# Nanobody variants against cytokinin riboside 5'-monophosphate phosphoribohydrolase

The target is a bacterial cytokinin riboside 5'-monophosphate phosphoribohydrolase.

Target sequence: MRRLAVYCGASMGADPAYAAAADALGAAIAERGIGLVYGGGRLGLMGVVADSALRHGGEAHGVIPQALVDLEAAHRGLTELHVVTTMHERKAKMTELCDAFVALPGGIGTLDELFEAWTWNALGYHAKPFALLDVGGFWRGLTGFLDTVAESGFMSGPRRAQLLYAEGVDEALDLLTDATARAERKVVL

Starting nanobody, numbered sequentially along the chain: QVQLQESGGGLVQPGGSLRLSCAASGSIRNFALMGWYRQDPGKGRELVALIFPHGSTYYAGSVKGRFTISRDNAKNTVYLEMSSLKPEDTAVYYCNAVQEFKGRRIKSFWGQGTQVTVSS

This is the structural model for those sequences.
Amino acid sequence: MRRLAVYCGASMGADPAYAAAADALGAAIAERGIGLVYGGGRLGLMGVVADSALRHGGEAHGVIPQALVDLEAAHRGLTELHVVTTMHERKAKMTELCDAFVALPGGIGTLDELFEAWTWNALGYHAKPFALLDVGGFWRGLTGFLDTVAESGFMSGPRRAQLLYAEGVDEALDLLTDATARAERKVVL
Amino acid sequence: QVQLQESGGGLVQPGGSLRLSCAASGSIRNFALMGWYRQDPGKGRELVALIFPHGSTYYAGSVKGRFTISRDNAKNTVYLEMSSLKPEDTAVYYCNAVQEFKGRRIKSFWGQGTQVTVSS
């Protein structure tokens, strides 16, 4: 796994554990020599993860719509900043740049990004793995609802199982690294 | 077990100042993040300020320029200097400390809260 896409909130949320997890994730990916791919913003958890990766000597690749640059939301210290026109282009470019995806706590934009990455995998547009990094049970409501979706017949058991789940940064990275290695072997073989 | 002890709350007139402090205690004293949140009666909890061990800070827009967060890492203590207080700053203020466990698992610990009342 060479680059990891991180989806997360543009705010700090109601529990400082979210920011601490973003900081720990940024540190861990940099220490492992993994490049960060993210939304390119300077605010909230997005800013925390990028600043942490850079502070620990890692690379941070941002993808941001011009409209958000115009609102002064862009991070100014990244290894690389890709400016795009639309949110569709942002999500597509982030997918192109990464080998795997992880979601930290966040809002509707984080959910949109996660579910698009999952849907594109389901449709065969990529084979890249994706995970939730749960902090303080933030994701438990969603995982419970996704079990209901599968039990109600709108998602197969194997499809539901594609969404990996971790409660710690090292667990998330280990799961995604292993899953990325399996996906690469499938393509070659 | 981590315990948080808050002090410095009270009643103050508009335009006044208060200093909140929160000491974290327990067998492990190395915290990844410390901060302050507040809760109005009948409303959700709102971030006020955060401070990282490397000194970076974050403030809610409603308090930026009026409140200052600081920490003493040797004492595992976080402070909130509040100035130019307004009636809308009236709330219960909660201290938080975040600990990183093995495997970079994250757990937050909350204080009991201290009342700040800004009388009009």

Every structure and binding outcome described here is computed rather than measured.

1. Should the binder carry H54Q in CDR2, its affinity for the target is predicted to fall. H54 lies against target R55 and hydrogen bonds to it, whereas glutamine only grazes target D23 and R55. A flexible amide seems a poor replacement for the histidine ring. The starting design remains the current lead.

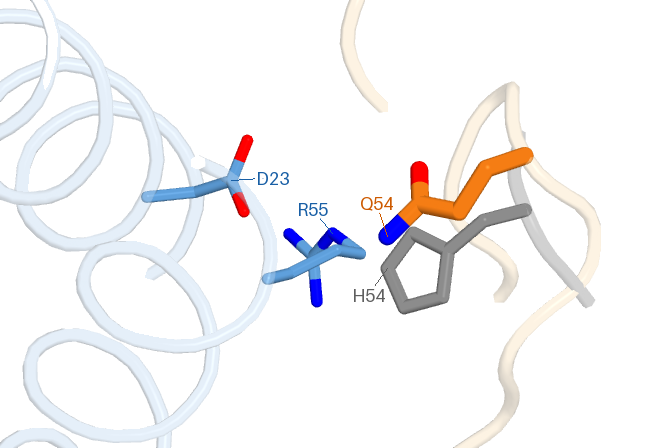
H54Q beside target D23 and R55, with the old side chain in gray, the new one in orange and target residues in blue. These views use one predicted model apiece and draw its polar contacts as dashes; only those that persist from model to model count as bonds in the text.

2. The computed binding call for S108N in CDR3 is a loss. Both side chains hydrogen bond to target D15, but other contacts disappear: binder V98 with target A17, binder W110 with target D15, and the backbone hydrogen bond between binder R104 and target V169. The longer asparagine may nudge CDR3 out of position.

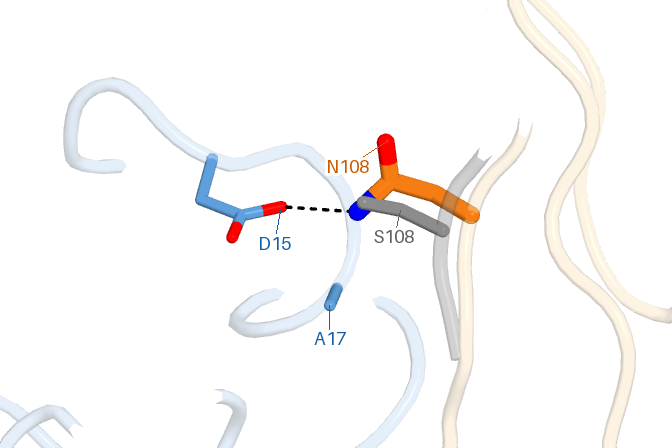
S108N with target D15 and A17.

3. The L33F variant's affinity is estimated to be close to that of the current lead. In CDR1, leucine rests on target P16 and A20, while phenylalanine covers target A19, A20 and D23. Binder F52 loses its own contact with that aspartate, so the ring appears simply to redistribute packing. L33 stays.

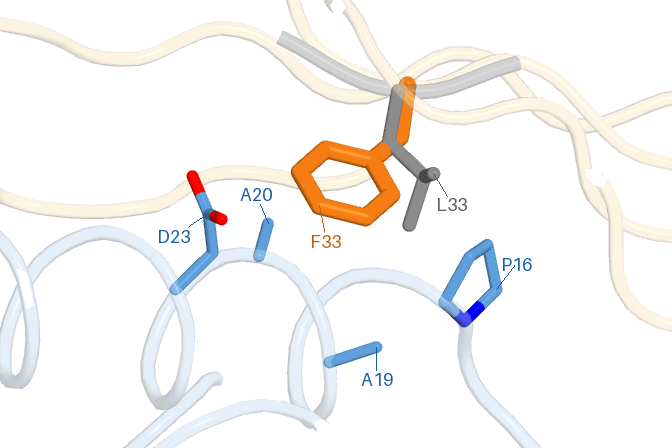
L33F with target P16, A19, A20 and D23.

4. For the S108T variant, predicted affinity improves. Threonine keeps serine's hydrogen bond to target D15, packs against target P16 and hydrogen bonds to the backbone of target A17. Its extra methyl group probably fills a small space and orients the hydroxyl at the start of the target helix. This design becomes the current lead.

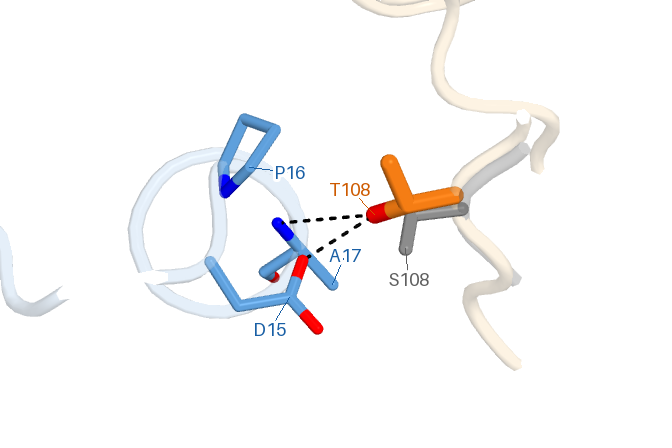
S108T with target D15, P16 and A17.

5. If R104K is applied to the binder's CDR3, binding is expected to go down. Arginine forms salt bridges with target E31 and D170, hydrogen bonds to the backbone of target A24 and pairs backbone to backbone with target V169. Lysine keeps much of the packing but, of these polar links, only the E31 bridge. Its amine apparently cannot span the partners that the broad guanidinium group reaches, and new CDR2 hydrogen bonds do not make up the difference.

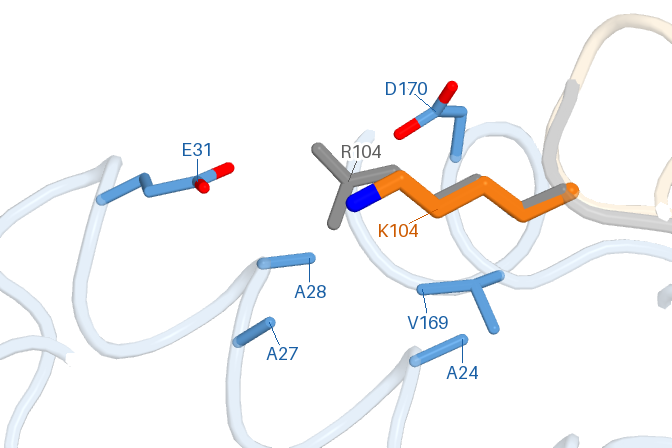
R104K with target A24, A28, E31, V169 and D170.

6. Should the binder carry H54E, G103E and I106D together, its predicted affinity falls sharply. In the current lead, H54 bonds to target R55, G103 pairs with the backbone of target V169 and D170, and I106 covers target A17, A20 and A21. The variant cannot be placed reliably, so its contacts are unknown. Negative charge near target D170 or against the alanines is plausibly costly, but no single substitution can be blamed.

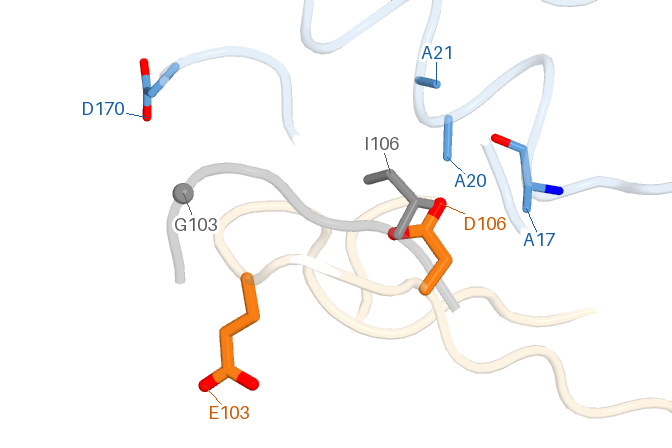
I106D and G103E with target A17, A20, A21 and D170.

7. The computed call for V98D, R104H and T108Y together is a large loss. No dependable binding arrangement emerges. The substitutions put a charge where valine meets target P16, A17 and A20, shorten the side chain that bridges target E31 and D170, and replace the compact threonine with a bulky ring. Any of these could contribute.

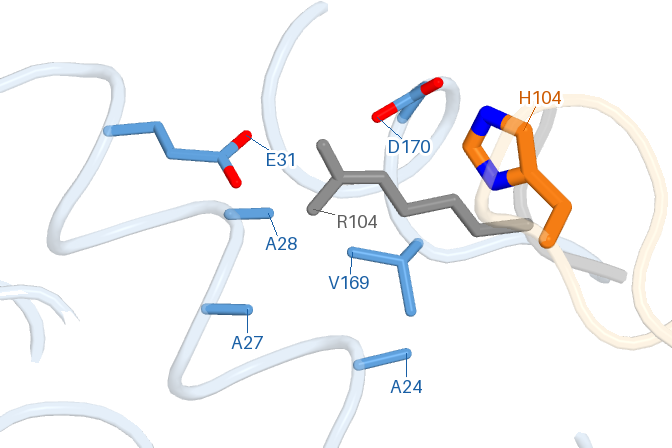
R104H laid onto the earlier design's pose, with target A24, A28, E31, V169 and D170.

8. The R104Q variant's affinity is estimated to be far lower than that of the current lead. Glutamine gives up arginine's salt bridges and packing, and only brushes target E167 and G168. Binder G103, R105 and T108 also lose polar contacts, and binder K64 comes near the like-charged target R42. Although CDR2 gains hydrogen bonds, the pattern suggests that arginine anchors CDR3.

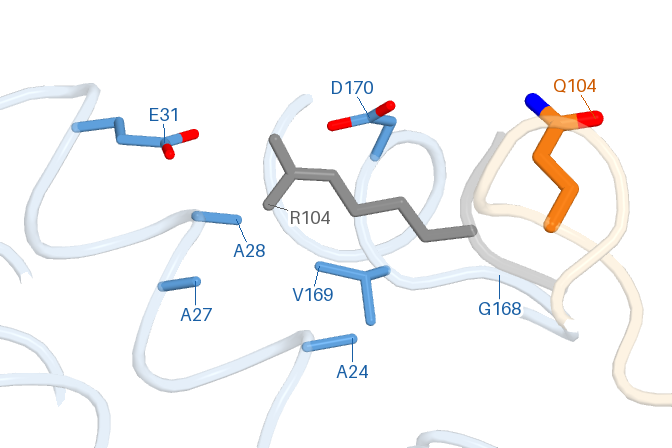
R104Q with target A24, E31, G168, V169 and D170.

9. For the R104M variant, modelled affinity declines steeply. Methionine is long but uncharged, and finds no stable target contact in place of arginine's network. Binder G103 also loses its backbone bond to target D170. Taken with lysine and glutamine, this suggests that the position needs both positive charge and arginine's reach and hydrogen bonding.

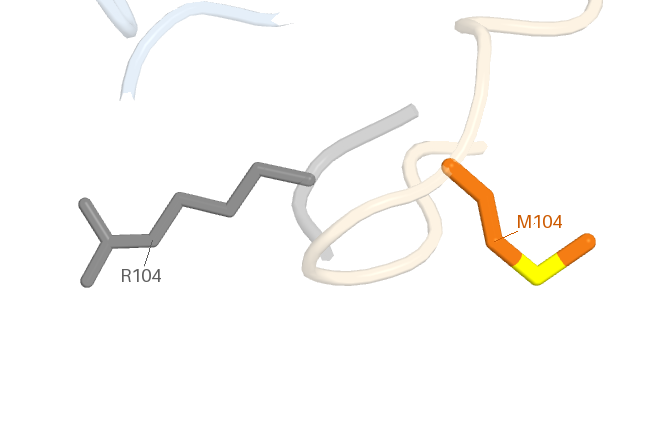
R104M with the old binder laid onto the new pose and no target residue near enough to draw.

10. If L33M, H54Q and N96L are applied together, binding is predicted to go down markedly. Binder M33 keeps target P16 but loses A20, Q54 loses the hydrogen bond to target R55, and L96 sits on target P16 as asparagine does. Binder Y37 gains a bond to the backbone of target G13, while binder R104 loses its backbone bond to target V169. H54Q is unfavorable alone in design 1 and probably contributes, but the shares of the others are unresolved.

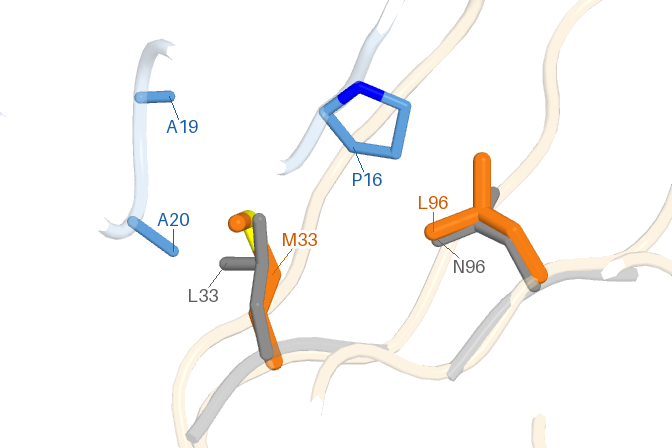
L33M and N96L with target P16, A19 and A20.

11. Should the binder carry T108F, its affinity is expected to fall a long way. Threonine fits against target D15, P16 and A17, whereas the phenylalanine variant has no trustworthy placement on the target. The ring lacks a hydroxyl for hydrogen bonding and is probably too large for this spot.

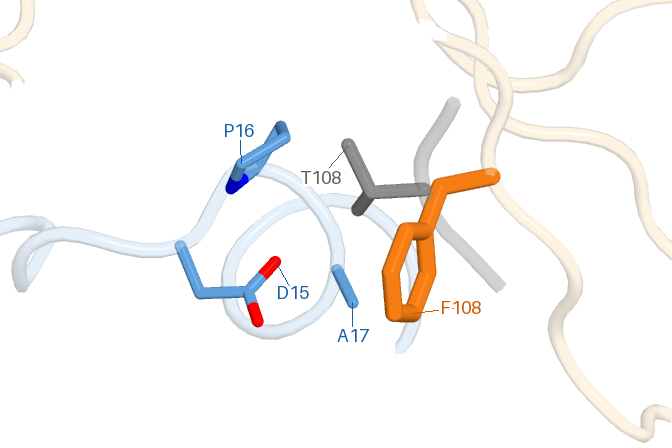
T108F with target D15, P16 and A17.

12. The computed binding call for I106F in CDR3 is a large gain. Packing shifts along the target helix from A17, A20 and A21 to A20, A21 and A24. These small alanines likely leave a shallow nonpolar surface that suits a flat ring. Binder Y37, H54 and Y58 gain hydrogen bonds to the target's G13 backbone, D23 and D51 respectively, although binder R104 loses its bond to the backbone of target A24. This design, carrying S108T and I106F, becomes the current lead.

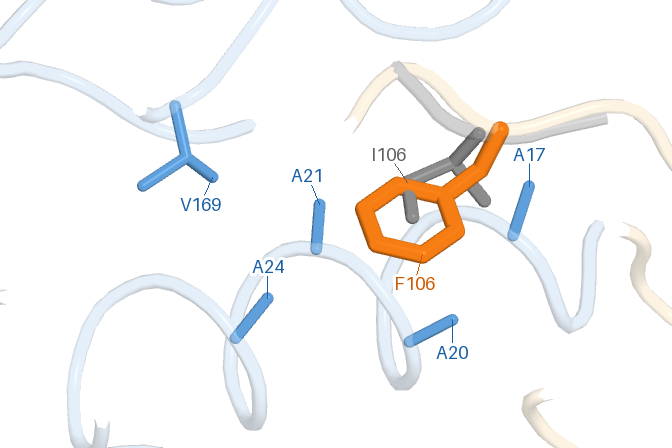
I106F with target A17, A20, A21, A24 and V169.

13. With F31I, L50I and P53T, affinity is estimated to be higher than that of the current lead. Binder L50 only skims target P16 and A19, whereas I50 packs against target M12. Binder positions 31 and 53 make no lasting target contact before or after. Binder F52 gains packing on target A20, and binder Y37 trades its bond to target G13 for packing on D15. The M12 contact may help, but the substitutions are not tested separately. All three pass into the new current lead.

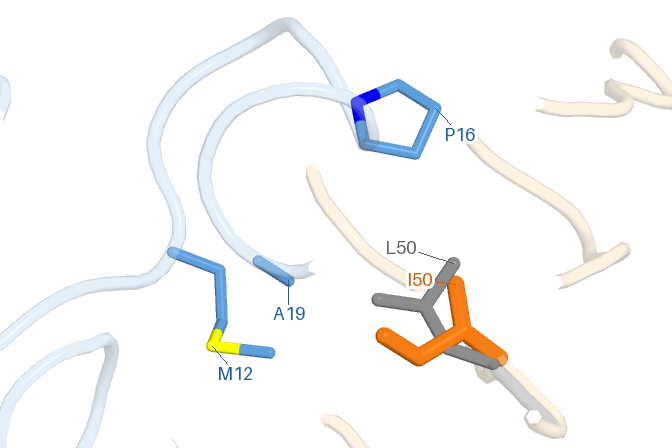
L50I with target M12, P16 and A19.

14. For the R105L variant, predicted affinity holds steady. In the current lead, this CDR3 arginine rests on target E167 without the salt bridge seen in the starting design. Leucine lies against target E167 and G168, and binder R104 regains its bond to the backbone of target A24. Charge seems dispensable at position 105 in this setting, but R105 stays.

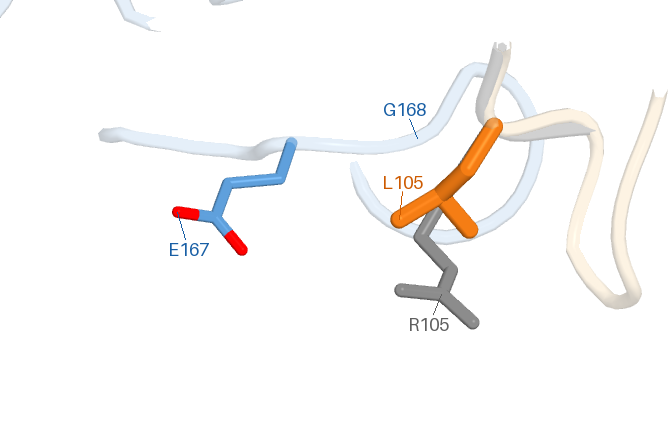
R105L with target E167 and G168.

15. If N96D is applied to the binder's CDR3, binding is expected to stay about flat. Asparagine and aspartate both touch target P16, and their similar shapes may explain the tolerance, although binder Y37 loses contact with target D15. The substitution is not carried forward.

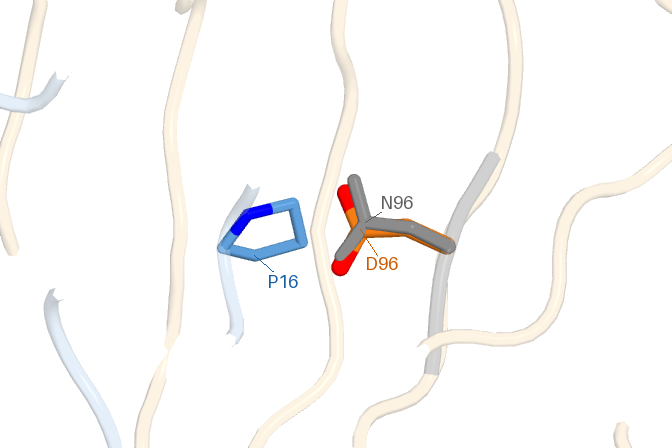
N96D with target P16.

Design 13 is the best overall. It carries F31I, L50I, P53T, I106F and S108T, has a confidently modelled interface and is predicted to bind far better than the starting nanobody.

Final sequence: QVQLQESGGGLVQPGGSLRLSCAASGSIRNIALMGWYRQDPGKGRELVAIIFTHGSTYYAGSVKGRFTISRDNAKNTVYLEMSSLKPEDTAVYYCNAVQEFKGRRFKTFWGQGTQVTVSS

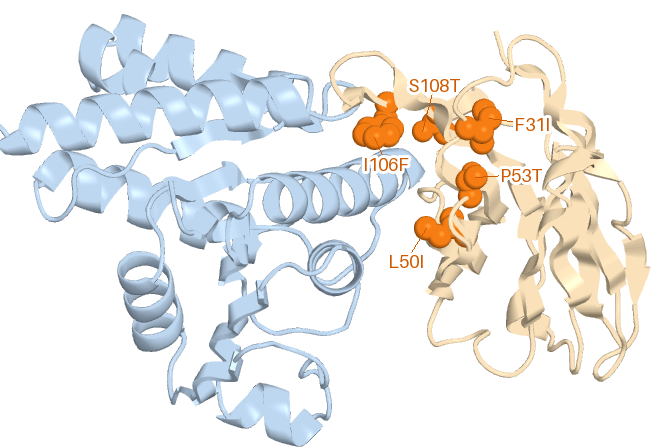
The whole final complex, with the target in pale blue, the binder in pale orange and side chains that differ from the start as orange spheres.

The predictions favor a binder whose CDR3 covers the target's alanine-rich helix with polar anchors at either end. Binder position 104 does best as arginine, bridging target E31 and D170, with neighboring G103 paired to the target backbone. Position 106 favors an aromatic ring over target A20, A21 and A24. Position 108 favors a small side chain with a hydroxyl, preferably threonine, beside target D15 to A17. In CDR2, histidine at 54 suits target D23 and R55, while binder I50 joins L47 and Y58 around target M12, though its individual benefit is uncertain.

Binder positions 33, 96 and 105 tolerate the single substitutions tried. The predictions argue against replacing R104, even with lysine, against asparagine or a bulky ring at 108, and against glutamine at 54. Acidic side chains facing the target's alanines also look unfavorable, although that evidence comes only from combined substitutions.